# Editing a nanobody against an OmpA family membrane protein

The target is an OmpA family membrane protein from *Desulfuromonas soudanensis*.

Target sequence, possibly a single domain: MVEGHTDSVGPAAFNLQLSLIRAEKVRRTLIERYGVSAERVEARGFGESLPQADNSTPEGRQKNRRVLVRLLR

Starting nanobody, numbered sequentially along the chain: QVQLVESGGGLVQAGGSLRLSCAVSGRTFNIVEMGWFRQAPGKEREFVATIFVIDGYTLYADSVKGRFTISRDTAKNMVFLQMNSLKIEDTALYYCAVDKLRPQGGELVHMDGDYWGQGTQVTVSS

All structures and binding outcomes here come from computation, and none has been measured.

## Round 1: I54V

In the binder's CDR2, I54 rests against K25, R28 and E32 on a target helix. For predicted binding, I54V is inconsequential, and the starting design remains the incumbent, the best design so far.

Valine keeps K25 and R28 but no longer reaches E32. Elsewhere, binder D112 loses a hydrogen bond involving the backbone with target Q62. A slightly shorter branched side chain apparently covers enough of this patch.

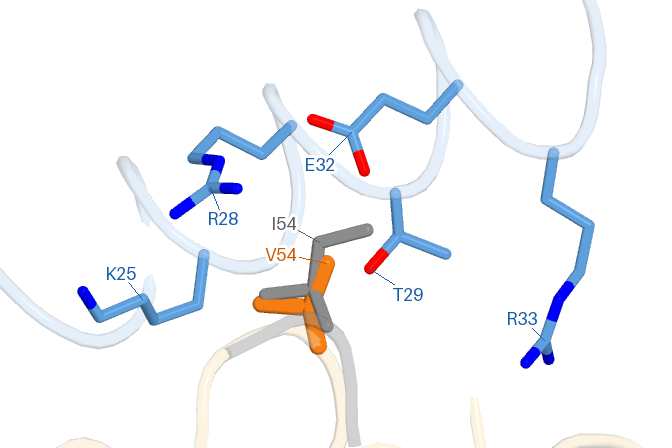
I54V near target K25, R28 and E32, with the old side chain in gray, the new one in orange and target residues in blue. Dashes in these pictures mark polar contacts in a single prediction; some don't hold up in repeat predictions, and the text doesn't count them.

## Round 2: H110Q

The binder's H110, in CDR3, only grazes target R65, R66 and V67. With H110Q, binding is expected to stay level with the incumbent, and the edit is dropped.

Glutamine merely brushes R65, and binder F29 loses its backbone hydrogen bond to target R33. Exchanging one loosely engaged polar residue for another seems to offer little.

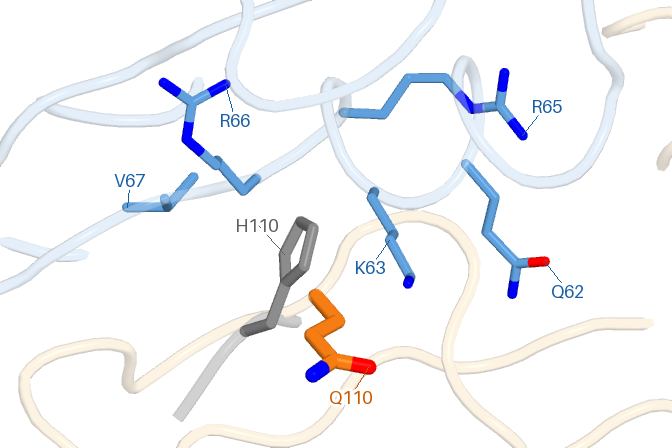
H110Q beside target R65, R66 and V67.

## Round 3: I54H

This round returns to the isoleucine lying against target K25, R28 and E32. In predicted binding, I54H makes the binder inferior to the incumbent.

The variant has no reliable pose from which to read contacts. A flat, polar ring may fit the hydrocarbon stems of these charged residues less well than isoleucine or valine does.

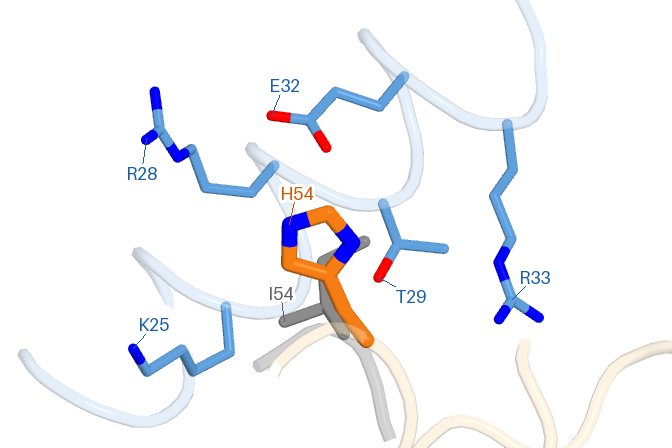
I54H among target K25, R28 and E32.

## Round 4: D55N

The binder's D55, in CDR2, lies against target K25 and forms salt bridges with K25 and R28. Per the model, D55N probably lowers affinity sharply.

No dependable pose emerges. Asparagine is close to aspartate in size and shape but has no charge, so the likely cause is the loss of pairing with these positive side chains.

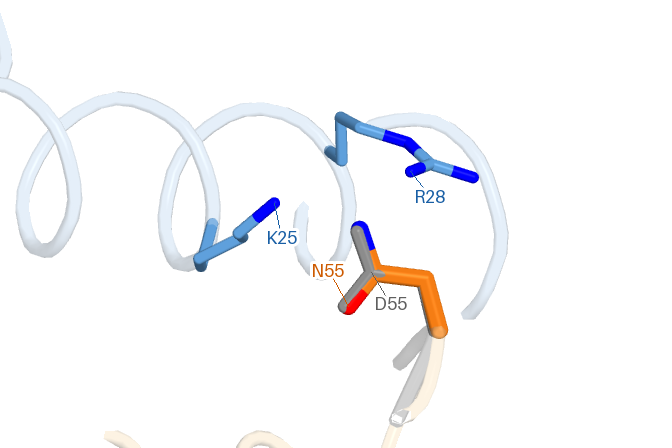
D55N near target K25 and R28, with the variant superimposed on the earlier design's pose.

## Round 5: E33Y + F52Y

The binder's E33, in CDR1, forms a salt bridge with target R22, while F52, in CDR2, sits on target I21, R22 and K25. For modelled binding, E33Y + F52Y is harmful, and neither edit is kept.

The variant cannot be placed with confidence. Losing the charge at 33 could be responsible, as could adding a hydroxyl to the ring at 52, but this round cannot separate them.

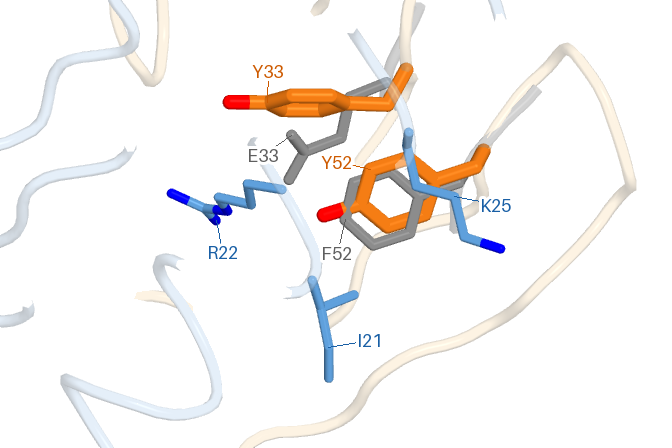
E33Y + F52Y facing target I21, R22 and K25.

## Round 6: I54A

The incumbent still has I54 against target K25, R28 and E32. Once it is trimmed by I54A, binding is expected to decrease.

The pose is uncertain, but the series is informative: valine is tolerated, while histidine and alanine are not. The position appears to need a branched hydrophobic side chain, and a methyl group is probably too small.

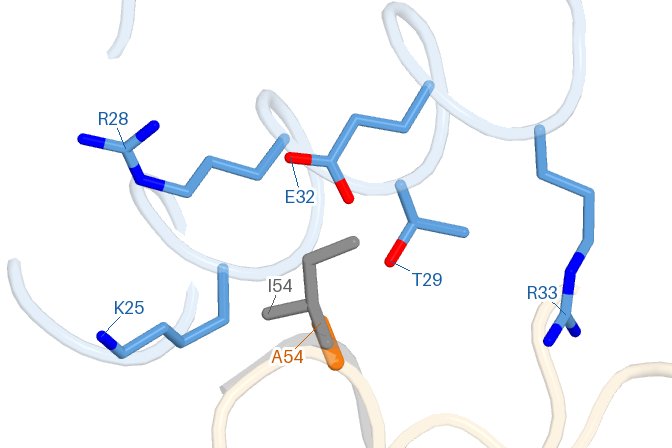
I54A near target K25, R28 and E32.

## Round 7: L108M + M111Y

In the binder's CDR3, L108 touches target L30 and V69, whereas M111 has no consistent contact. In terms of predicted binding, L108M + M111Y makes the binder superior to the incumbent, and both edits carry forward.

M108 keeps V69, leaves L30 and forms a backbone-to-backbone hydrogen bond with target V67. Y111 settles against target R22, R65 and V67, makes backbone-mediated hydrogen bonds with Q62 and R65, and pairs its main chain with that of R65. Binder D112 loses its hydrogen bond to Q62.

Main-chain pairing is how beta strands join, so CDR3 may be gaining a grip along the edge of the target's strand. Neither edit is tested alone, so neither can take the credit.

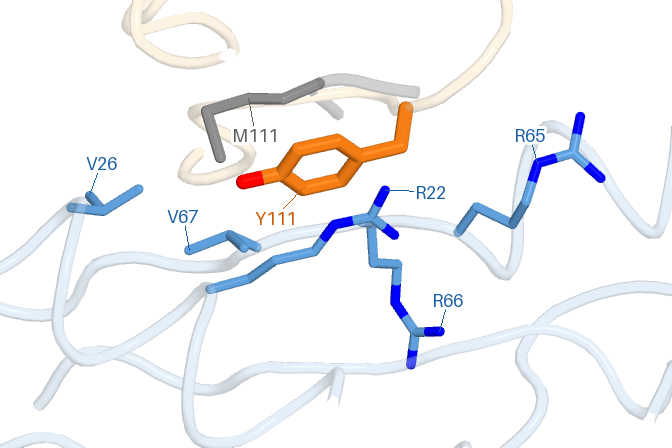
M111Y among target R22, R65 and V67, with the old binder superimposed on the new pose.

## Round 8: F52L

The binder's F52 lays its ring over target I21, R22 and K25. According to the model, F52L probably weakens affinity greatly.

No trustworthy pose is found. Leucine is still hydrophobic, which suggests that this site also depends on the breadth and flatness of the ring.

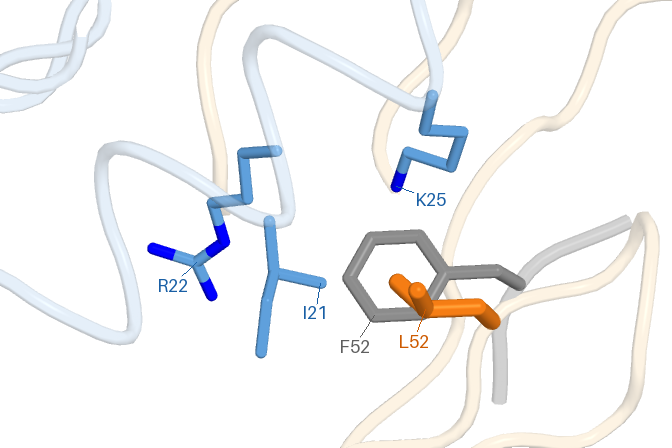
F52L opposite target I21, R22 and K25.

## Round 9: F52H

The same phenylalanine, on target I21, R22 and K25, now becomes histidine. For predicted binding, F52H is very harmful.

The placement is again unreliable. Histidine is aromatic but smaller and more polar, so it may be a poor cover for I21 and the nonpolar stretches of R22 and K25.

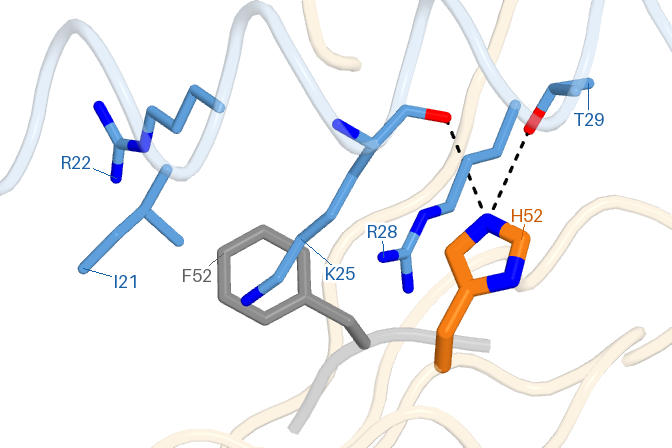
F52H near target I21, R22 and K25.

## Round 10: H110M

In the current incumbent, binder H110 makes only glancing contact with target Q62 and R65. With H110M, binding is expected to increase, and the variant becomes the incumbent.

Methionine nestles against V26 on the target helix and V67 on the strand, and its backbone pairs with that of V67. Other contacts appear too: binder F29 with target R33, binder V32 with target V26, and binder M108 with target Y34.

A flexible, nonpolar side chain plausibly suits these valines better than histidine. Glutamine's lack of effect fits that reading, although it was tried before the round 7 edits.

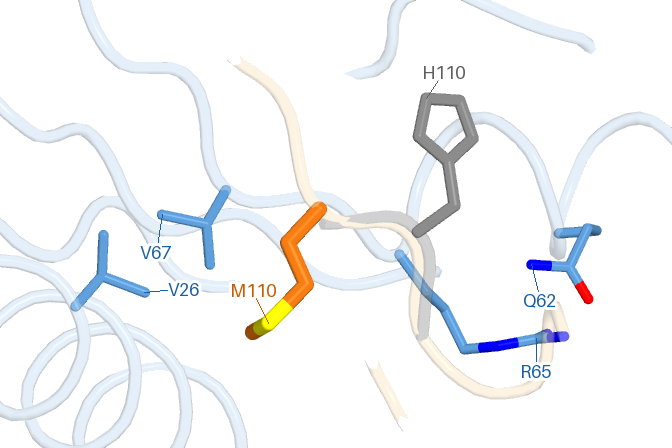
H110M with target V26, Q62, R65 and V67.

## Round 11: F52D

F52D puts a negative charge where the binder's ring meets target I21, R22 and K25. In modelled binding, it leaves the binder far inferior to the incumbent.

Aspartate touches only K25. Binder D55 loses its packing and salt bridge with K25, and binder Y57 leaves target I21. New contacts do form: a backbone hydrogen bond from binder I31 to target R33, packing of binder V32 on target T29, and a salt bridge from binder E33 to K25. They apparently cannot replace the ring's nonpolar surface, even in such positive surroundings.

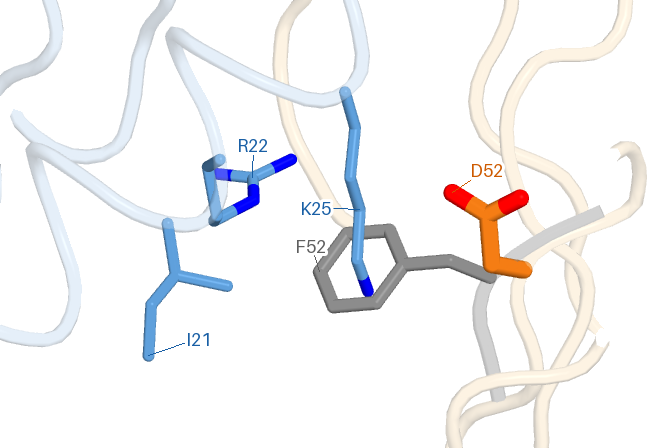
F52D facing target I21, R22 and K25.

## Round 12: Y57N

The binder's Y57, in CDR2, leans on target I21 and K25. Per the model, Y57N probably does not alter affinity, and tyrosine stays.

Asparagine scarcely reaches K25 and loses I21. The contacts alone do not explain this tolerance, though binder F52 may cover the shared patch well enough.

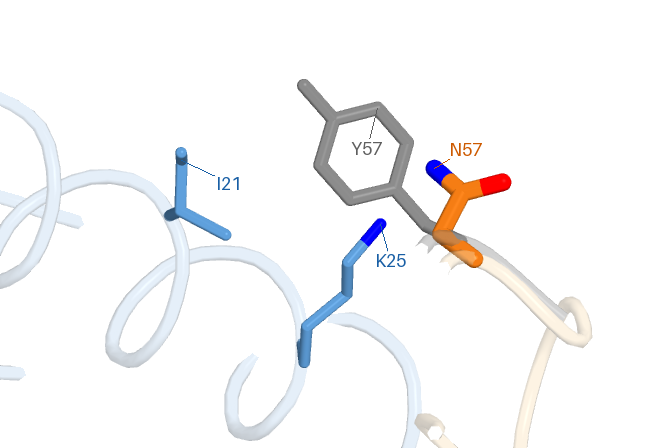
Y57N beside target I21 and K25.

## Round 13: E107L

In CDR3, binder E107 lies against R70 on the target strand. For computed binding, E107L makes no real difference and is not kept.

Leucine rests on R70 as well. The negative charge seems dispensable here, in contrast to the one at binder position 55.

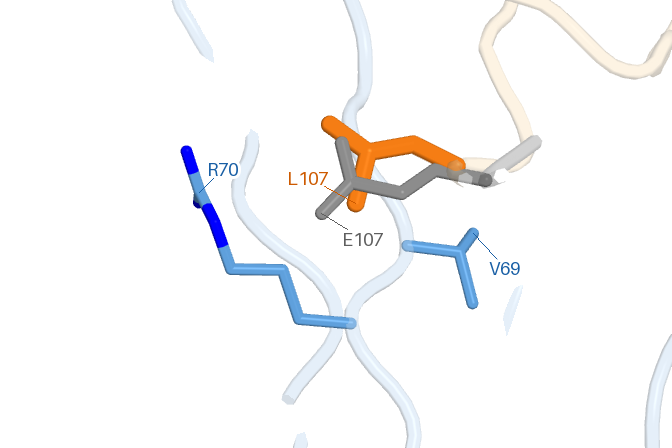
E107L next to target V69 and R70.

## Round 14: D112Q

The binder's D112, in CDR3, packs against target R22 and R65 and forms salt bridges with both. It also has a backbone-mediated hydrogen bond with target Q62 and main-chain pairing with R65. Once D112Q is made, binding is expected to rise above the incumbent's, and the edit carries forward.

Glutamine keeps the packing and hydrogen bonds but gives up the salt bridges, so the contacts do not account for the gain. One possibility is that a neutral side chain costs less to remove from water.

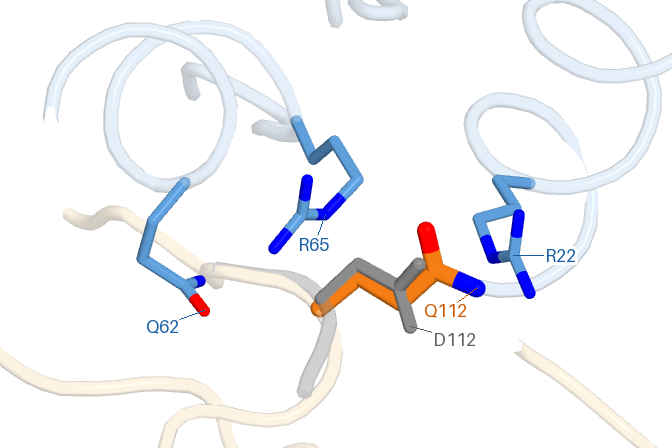
D112Q among target R22, Q62 and R65.

## Round 15: E107G

In this incumbent, binder E107 both touches target R70 and forms a salt bridge with it. In predicted binding, E107G leaves the binder on par with the incumbent, so glutamate stays.

Glycine loses R70 and only skims target V69. Together with the leucine result, this suggests that the side chain at 107 contributes little.

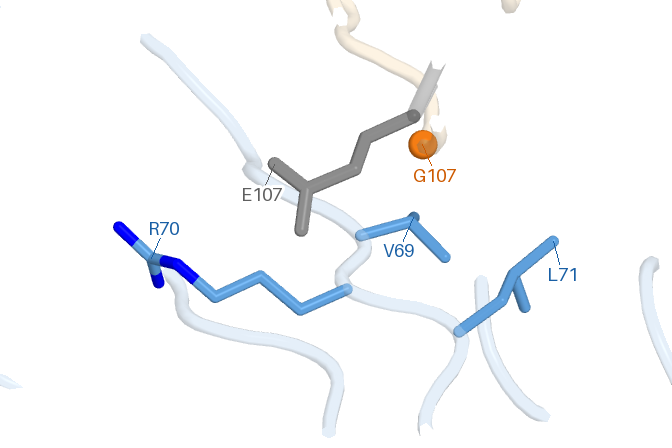
E107G near target V69, R70 and L71.

## Round 16: F52N

F52N replaces the binder's ring on target I21, R22 and K25 with a small amide. Per the model, it probably lowers affinity severely, and the incumbent stands.

Asparagine retains only K25. Binder I31 gains a backbone hydrogen bond to target R33, but binder V32, I54 and M108 lose their contacts with target V26, R28 and Y34, respectively. As with leucine, histidine and aspartate, the likely problem is the absence of a broad, nonpolar ring.

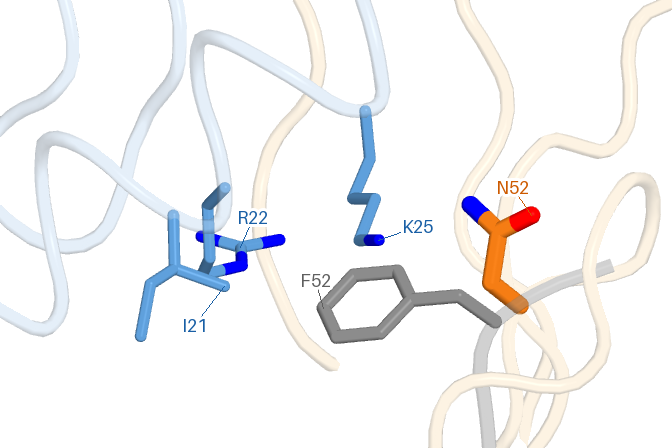
F52N against target I21, R22 and K25.

## The best design and what this target wants

The best design carries L108M + H110M + M111Y + D112Q, all in CDR3. It is predicted to bind far better than the starting nanobody, with a confidently modelled interface.

Final sequence: QVQLVESGGGLVQAGGSLRLSCAVSGRTFNIVEMGWFRQAPGKEREFVATIFVIDGYTLYADSVKGRFTISRDTAKNMVFLQMNSLKIEDTALYYCAVDKLRPQGGEMVMYQGDYWGQGTQVTVSS

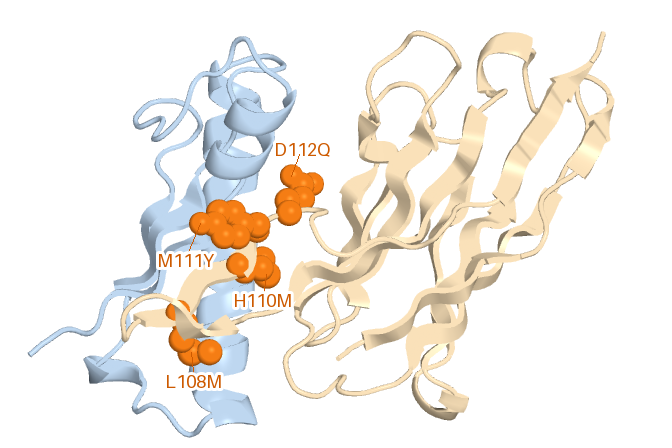
The whole final complex, with the target in pale blue, the binder in pale orange and side chains that differ from the start as orange spheres.

Along the target helix, the predictions favor preserving the core of the binder's CDR2: phenylalanine at 52 over target I21, R22 and K25, isoleucine or valine at 54, and a negative charge at 55 for target K25 and R28. Binder E33 pairs with target R22 and is changed only alongside F52, so its own importance is unresolved. The salt bridge from binder framework residue E44 to target R61 is untested.

Along the target strand and adjoining loop, the predictions favor a CDR3 that combines nonpolar packing with main-chain pairing to target R65, V67 and V69. Methionine suits binder position 110, against target V26 and V67, and neutral glutamine suits 112. Binder M108 and Y111 are supported as a pair. In the final model, M108 touches target Y34 and V69, while Y111 has shifted to target K63 and R66.

Binder positions 57 and 107 look tolerant of the substitutions tried. The predictions argue against smaller or more polar residues at 52, alanine or histidine at 54, and neutralizing 55. They also argue against placing an acid beside every positive target residue: the charge appears important at binder position 55, optional at 107, and no advantage at 52 or 112.